Client: The target is a halocyanin domain-containing protein from Halorubraceae: MTASGLLRRRRFARYAGTALTISLTGCTGGEDESLPESDDTASTAEGLVDRTGQDRVTVEVGAGADGVQFAPAEIRISVGTTVIWEWTGRGGGHNVVEAEGTFVSHEDRGTTDEAGYTFEHMFDETGSYEYVCQPHAKQGMSGSVDVIA

The starting nanobody, numbered sequentially along the chain, is: QVQLVESGGGLVQAGGSLRLSCAASRRSLFLLTMAWFRQAPGKEREFVAKISGLDDSTTYGDSVKGRFTISRDNAEYLVYLQMDSLKPEDTAVYYCAAGSIFITEFRPEDAKYWGQGTQVTVSS

Computed backbone of the complex, before any changes:
Amino acid sequence: MTASGLLRRRRFARYAGTALTISLTGCTGGEDESLPESDDTASTAEGLVDRTGQDRVTVEVGAGADGVQFAPAEIRISVGTTVIWEWTGRGGGHNVVEAEGTFVSHEDRGTTDEAGYTFEHMFDETGSYEYVCQPHAKQGMSGSVDVIA
Amino acid sequence: QVQLVESGGGLVQAGGSLRLSCAASRRSLFLLTMAWFRQAPGKEREFVAKISGLDDSTTYGDSVKGRFTISRDNAEYLVYLQMDSLKPEDTAVYYCAAGSIFITEFRPEDAKYWGQGTQVTVSS
């Protein structure tokens, strides 16, 4: 009975079925057993990845089997962290557009497909920031940044 | 500071046409879900038209369907409201609004940014 109270508060997130890649370090387990379930479809991403305490964090644009994922898709960072989105060149044209326009990679609603292209944003406020690749949003190409103090 | 600026309002005869424009102070706001609302004297603010920030799909209020068209000009970073077959009942202050790209039904409380408004007066 002891763990159920904590699990209830964290149960809003679904535990992801991540048997997609064998070499991922996410397989090392050891995370809290209260892993919420995630039931995304063709664009299944790994669960929340903790990058707190790091100055710079990289997110791949154009990851996954079809090249239409962000990887890691969901991250947690400390205030002051710079996130670098780096294009793989796979999956066609991509952009990064935060839901409320706080950061956008291409202000002209454009995209790029060039491997090695980067876009950076420094997060100076706490909060939850959801973003998408606009052309691939219906295919589930989305991500989030959770910024804590 | 003002984040959205409307222009193109004025006086027009019934049956005429007018085009309103909405400019954003930052180009990133242009990427959002954008809408036009209007408010006539003594009435509540009424939804007119929306264009999705996600896929550019459009939705219209029942009173303006078939007469008004919302559009986005990517080259000029503007959102337009083309108003045709204007009626005296269309007389109002027209406001541009912007909110999350995820908005599907745009209510006034969903707007993150508002313009100052532009007066449209349709004479009989």

Consultant: All structures and binding changes here come from computer prediction rather than laboratory measurement.

Client: The first trial is Asp56→Glu in CDR2, where the aspartate forms a salt bridge with target Arg109. Is it harmful or helpful?

Consultant: Helpful, the predictions say, so it enters the parent sequence. Glutamate keeps the bridge and also lies against Arg109, perhaps through its longer reach. Binder Asn74 gains contact with that arginine, while binder Phe30 and Arg72 lose theirs.

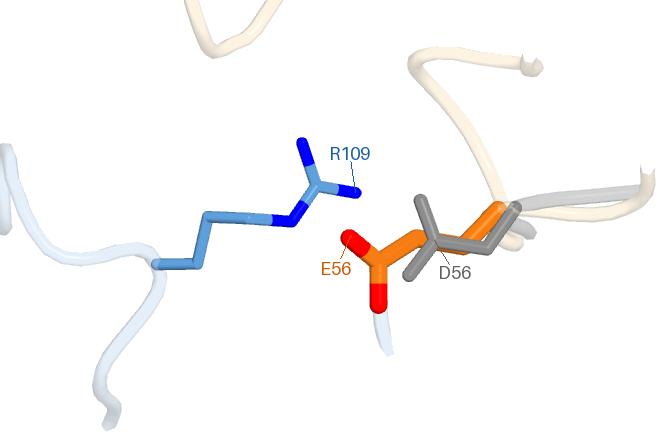
Asp56→Glu beside target Arg109, with the old side chain gray, the new one orange and target residues blue. The close-ups each come from a single predicted structure, whose polar contacts are dashed; the text goes by what most predictions agree on, which may be fewer bonds.

Client: Leu54 in CDR2 rests against target Ala137. Does Leu54→Asp give better affinity than the parent sequence has?

Consultant: No, far poorer predicted affinity. Aspartate leaves Ala137 and only grazes target Arg109. A charged group is probably a poor replacement in a nonpolar contact.

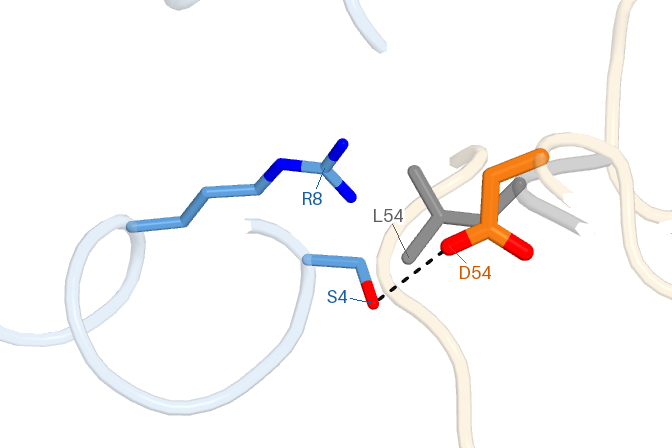
Leu54→Asp with target Ser4 and Arg8.

Client: Leu31 in CDR1 touches target Val97, Val104, Glu107 and Arg109, and its backbone hydrogen-bonds to Arg109. Is Leu31→Arg an improvement or a regression?

Consultant: A large predicted regression. Arginine adds hydrogen bonds to the target backbone at His106 and Glu107, but brings positive charge close to Arg109, which loses its bond to binder Gly53. Repulsion and crowding may outweigh the gains.

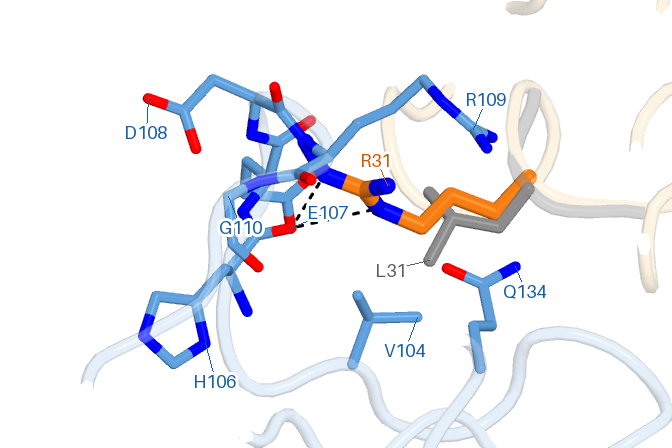
Leu31→Arg near target His106, Glu107 and Arg109.

Client: Next come Leu29→Pro, Gly53→Pro, Glu56→Asp and Ile101→Pro together. Leu29 has no steady contact, Gly53's backbone bonds to target Arg109 and Gln134, Glu56 bridges to Arg109, and Ile101 in CDR3 pairs backbones with target Ala99. Harmful or helpful?

Consultant: Very harmful, as modelled. The binder shifts, positions 53 and 56 disengage, and Pro101 touches Ala99 without the hydrogen bond. Proline's missing amide hydrogen could explain that loss, but no substitution can be blamed individually.

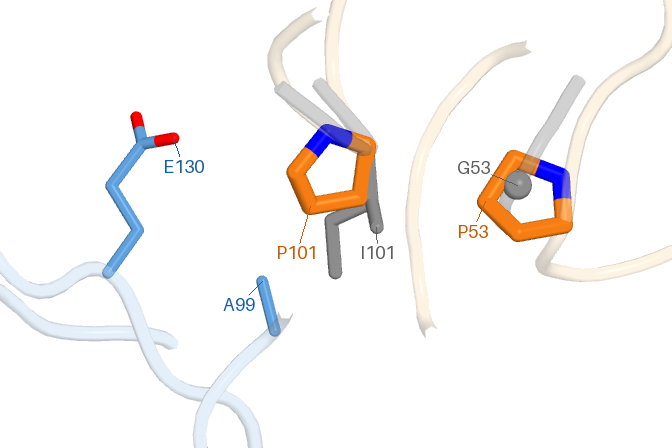
Ile101→Pro and Gly53→Pro with target Ala99 and Glu130.

Client: Binder Ser28 bonds to target Gly101's backbone and touches target Val104, while binder Ser100 skims target Ala99. Does combining Ser28→Ala, Gly53→Asp, Ser100→Thr and Ile101→Val improve affinity?

Consultant: No, predicted affinity is much poorer. Asp53 and Val101 retain hydrogen bonds to the same partners, and Thr100 gains contact. However, Ala28 has no hydroxyl for Gly101, and binder Leu31 loses its bond to target Arg109. Those losses may matter, though the causes are entangled.

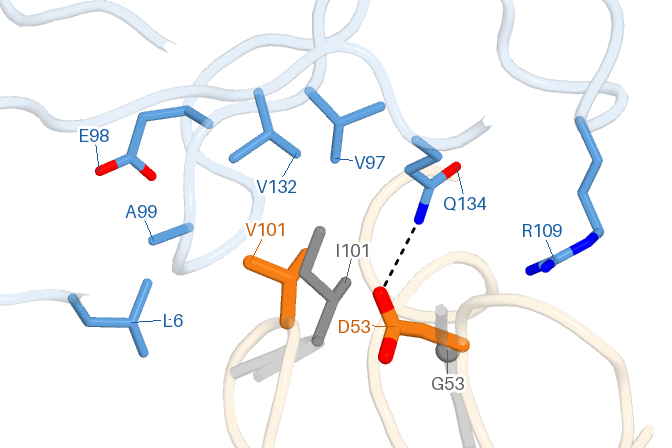
Ile101→Val and Gly53→Asp near target Ala99, Arg109 and Gln134.

Client: Consider Leu31→Gly, Leu32→Phe, Ser52→Thr and Phe102→Val. Besides Leu31's contacts, Leu32 touches target Glu100, Ser52 brushes target Arg109, and Phe102 lies on target Ala99 and Val132. Improvement or regression?

Consultant: A severe predicted regression. The variant cannot be placed reliably on the target, so there are no contacts to explain it.

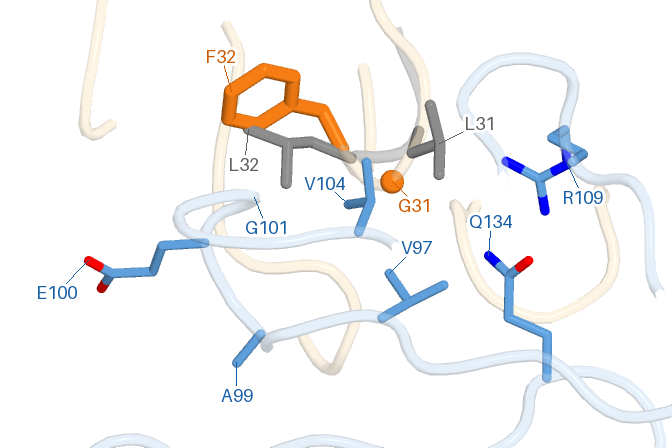
Leu31→Gly and Leu32→Phe near target Glu100, Val104 and Arg109.

Client: Is Leu31→Gly alone harmful or helpful, given leucine's contacts with the target's valines, Glu107 and Arg109?

Consultant: Helpful, by prediction, and it joins the parent sequence. The backbone bond to Arg109 survives, and binder Phe30 and Arg72 regain contact with that arginine. Removing bulk may let the loop settle around it. The previous loss therefore seems to involve the other substitutions.

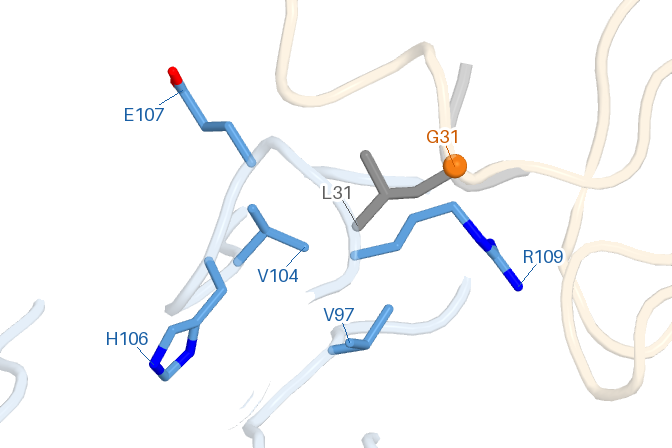
Leu31→Gly near target Val97, Val104 and Arg109.

Client: Ser57 in CDR2 has no steady target contact. Does Ser57→Glu give better affinity?

Consultant: No, about equal predicted affinity, so serine stays. Glutamate finds no partner either, which probably explains the indifference.

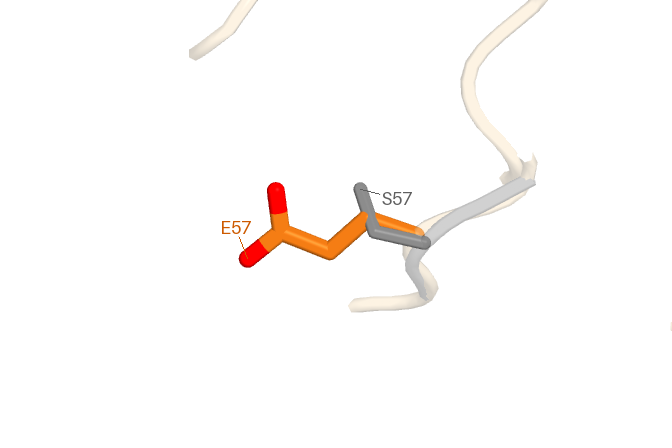
Ser57→Glu, with no target residue close enough to draw.

Client: Now take Ser28→Thr, Met34→Ile, Glu56→Asp and Ser100→Asn. Ser28 holds target Gly101 and Val104, Met34 has no steady contact, Glu56 bridges to target Arg109, and Ser100 grazes target Ala99 and Glu100. Improvement or regression?

Consultant: A predicted improvement, and all four enter the parent sequence. Thr28 and Asp56 preserve their predecessors' interactions, while Ile34 stays off the target. Asn100 lies against Ala99 and Glu100 and hydrogen-bonds to the latter, and binder Asn74 gains a bond to Arg109. These new bonds plausibly help, but the credit belongs to the set.

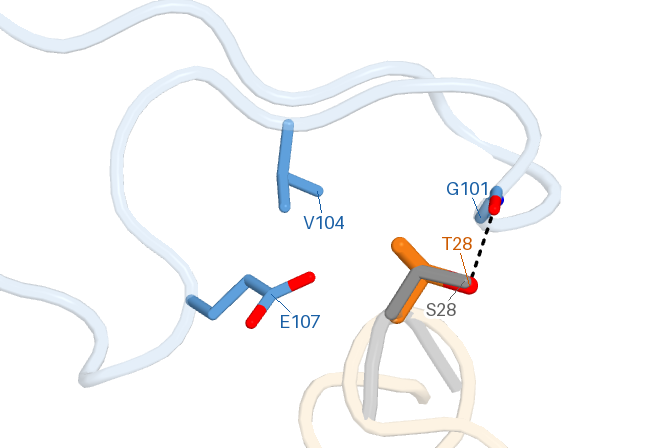
Ser28→Thr near target Gly101, Val104 and Glu107.

Client: What about Phe30→Lys, Leu32→Phe, Leu54→Asn and Arg107→Gln? Phe30 leans on target Arg109 and Leu32 on target Glu100. Leu54 lightly meets target Val132, Gln134 and Ala137, and binder Arg107 brushes target Met1. Harmful or helpful?

Consultant: Strongly harmful in the prediction, which yields no dependable binding arrangement. Lysine might repel Arg109, and Leu32→Phe also appeared in the earlier unplaceable variant, but neither is isolated.

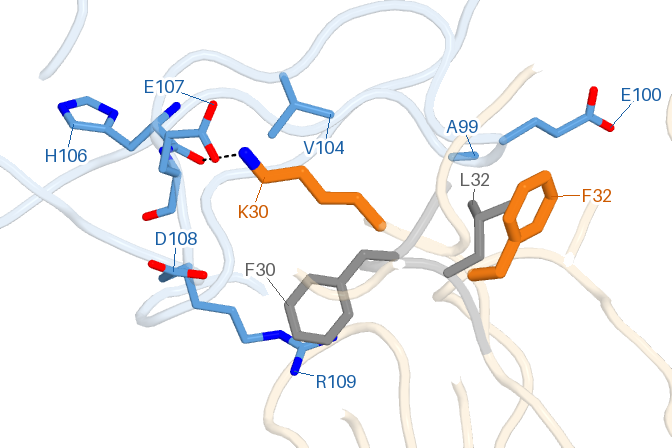
Phe30→Lys and Leu32→Phe near target Glu100, Glu107 and Arg109.

Client: Gly53 in CDR2 bonds through its backbone to target Arg109 and Gln134. Does Gly53→Pro by itself improve affinity?

Consultant: No, far poorer affinity is expected. Proline keeps both bonds, but Arg109 loses its bond to binder Gly31 and its close packing with binder Asn74. The ring may disturb the fit around the arginine.

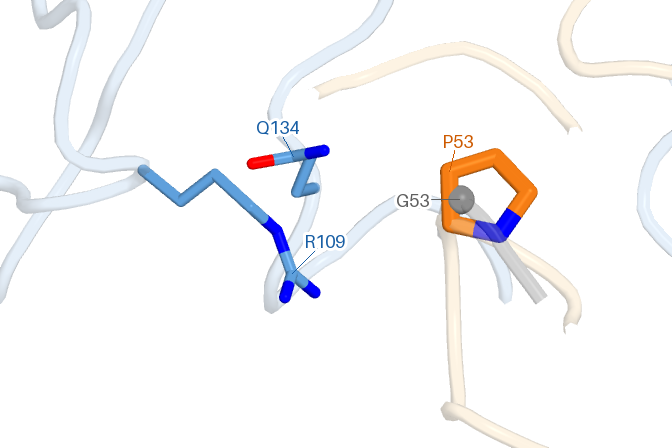
Gly53→Pro beside target Arg109 and Gln134.

Client: Leu32 in CDR1 sits against target Glu100. Is Leu32→Arg an improvement or a regression?

Consultant: A large computed regression. Arginine makes a salt bridge and a hydrogen bond with Glu100, yet the binder shifts. Its Thr28 loses the bond to target Gly101, and its Phe30 and Gly31 release target Arg109. Fitting the longer side chain apparently costs more than the charge pair returns.

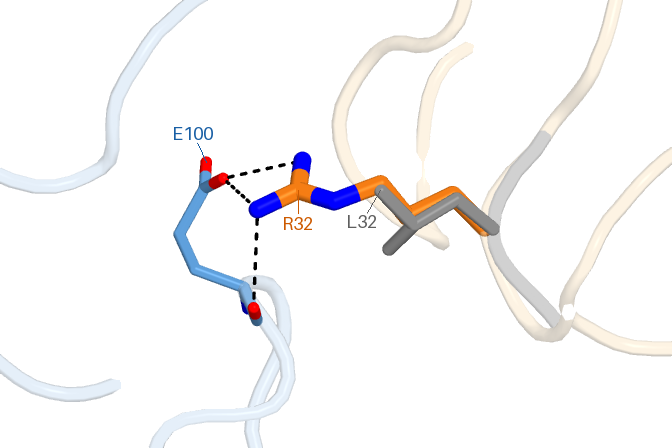
Leu32→Arg beside target Glu100.

Client: Phe30 in CDR1 lies against target Arg109. Is Phe30→His harmful or helpful?

Consultant: Very harmful, according to the predictions. Residue 30 now hydrogen-bonds to target Glu107's backbone and to Arg109, but the binder moves, and Thr28 and Gly31 again lose their bonds. Phenylalanine's nonpolar ring may hold the loop in a better position.

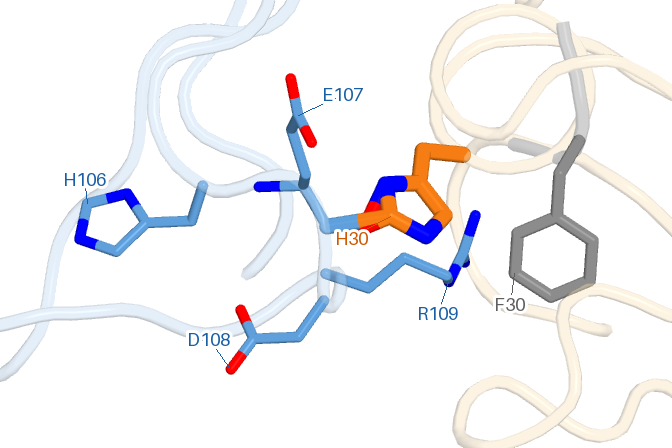
Phe30→His near target Glu107, Asp108 and Arg109.

Client: Binder Arg107 in CDR3 only skims target Met1. Does Arg107→Glu give better affinity?

Consultant: No, about equal modelled affinity, and it is not kept. The binder shifts and glutamate has no steady partner, so charge here probably matters little.

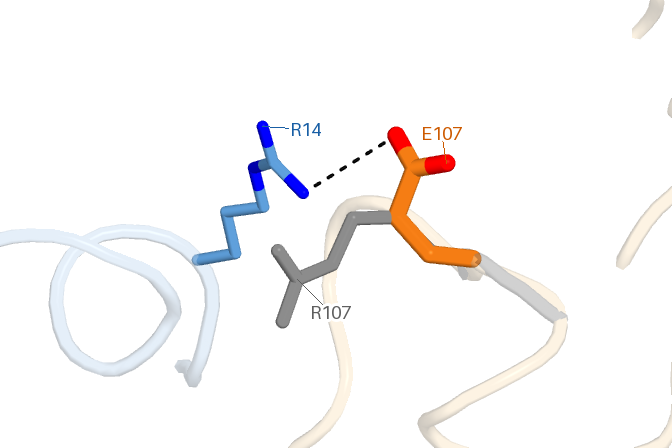
Arg107→Glu with target Arg14.

Client: Gly31 contributes its backbone bond to target Arg109. Is Gly31→Ser an improvement or a regression?

Consultant: Neither; it is predicted to perform on par, so glycine remains. That bond persists through a shift in pose, though binder Asn74 loses its bond to Arg109 and binder Lys112 its salt bridge to target Glu100. Alongside leucine and arginine, this suggests that small residues suit position 31.

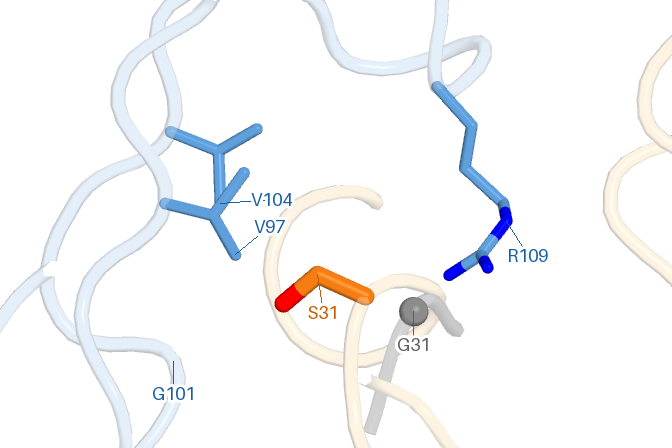
Gly31→Ser near target Val97, Val104 and Arg109.

Client: Consider Thr28→Tyr, Leu32→Tyr, Asp55→Ile and Lys112→Asn. Thr28 holds target Gly101 and Val104, Leu32 and Lys112 engage target Glu100, and Asp55 grazes target Lys138. Harmful or helpful?

Consultant: Severely harmful, as computed, with no trustworthy placement on the target. The tyrosines may crowd CDR1, and asparagine cannot form lysine's salt bridge, but their effects are inseparable.

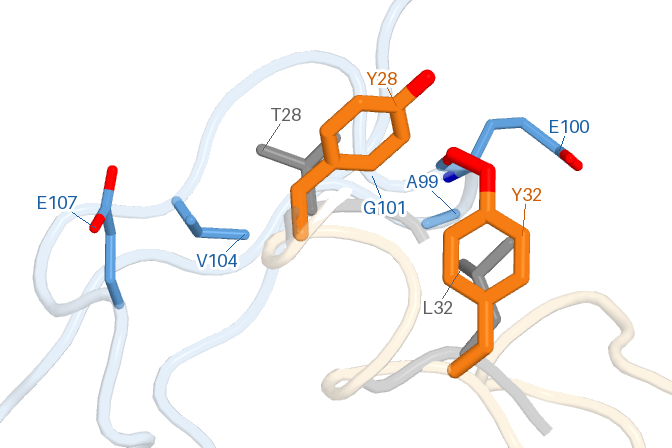
Leu32→Tyr and Thr28→Tyr near target Glu100, Gly101 and Val104.

Client: Binder Asn100 bonds to target Glu100, Glu105 brushes target Thr2, and Thr33 and Pro108 have no steady contacts. Do Thr33→Asn, Asn100→Ser, Glu105→Asp and Pro108→Glu together improve affinity?

Consultant: No, poorer predicted affinity. Ser100 only grazes target Ala99 and Glu100, the other three make no lasting contact, and the shifted binder loses Gly31's bond to target Arg109. This fits a useful role for Asn100 without proving it.

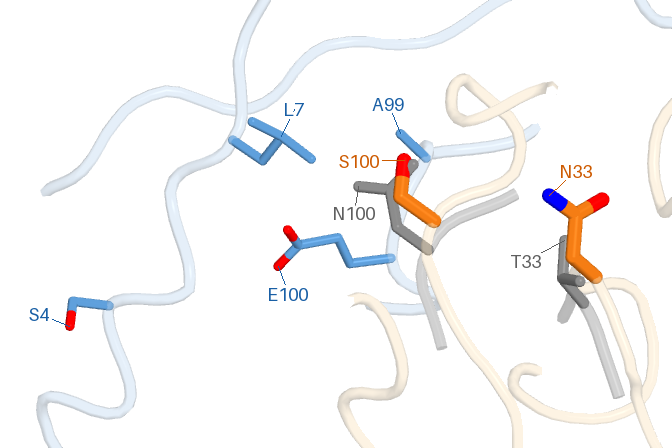
Asn100→Ser and Thr33→Asn near target Ala99 and Glu100.

Client: Phe102 in CDR3 covers target Leu7, Ala99 and Val132. Is Phe102→Asp an improvement or a regression?

Consultant: A predicted regression. Aspartate leaves that patch, and binder Asn100 and Gly31 lose their hydrogen bonds to the target. A small charged group presumably cannot replace a ring on this hydrophobic surface.

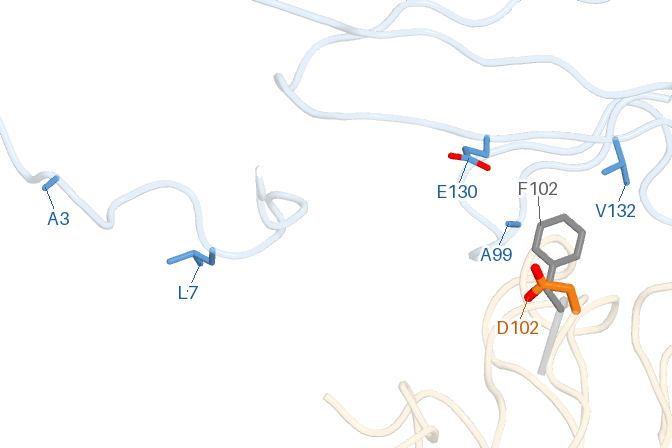
Phe102→Asp near target Leu7, Ala99 and Val132.

Client: Which design comes out best overall?

Consultant: The one carrying Ser28→Thr, Leu31→Gly, Met34→Ile and Ser100→Asn, with position 56 back at aspartate. It is predicted to bind far better than the start, with a confidently modelled interface: QVQLVESGGGLVQAGGSLRLSCAASRRTLFGLTIAWFRQAPGKEREFVAKISGLDDSTTYGDSVKGRFTISRDNAEYLVYLQMDSLKPEDTAVYYCAAGNIFITEFRPEDAKYWGQGTQVTVSS

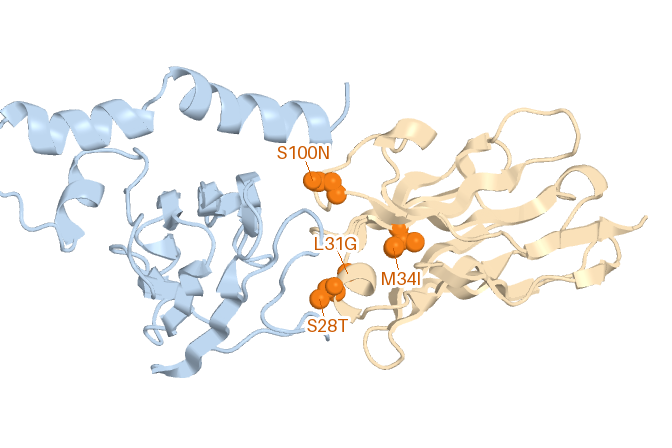
The final complex, with the target pale blue, the binder pale orange and side chains that differ from the start as orange spheres.

Client: What does this target want from a binder?

Consultant: The predictions favor a close fit around target Arg109. On the binder, that means Phe30's ring, glycine or serine at 31, glycine at 53, an acid at 56, and Asn74 in the framework. They also favor a small hydroxyl side chain at binder position 28 for target Gly101, and leucine at 54 near target Ala137.

Along target Ala99 and Glu100, the favored binder offers Leu32, a hydrogen-bonding Asn100, Ile101's backbone and Lys112's positive charge, while Phe102 covers the adjoining hydrophobic patch. Some of these preferences rest only on contacts or combined substitutions.

The predictions disfavor arginine at binder positions 31 and 32, histidine at 30, proline at 53, and aspartate at 54 or 102. Added charge at 57 or reversed charge at 107 gains nothing. Above all, a new hydrogen bond or salt bridge tends not to pay when it disturbs the existing hold on target Arg109.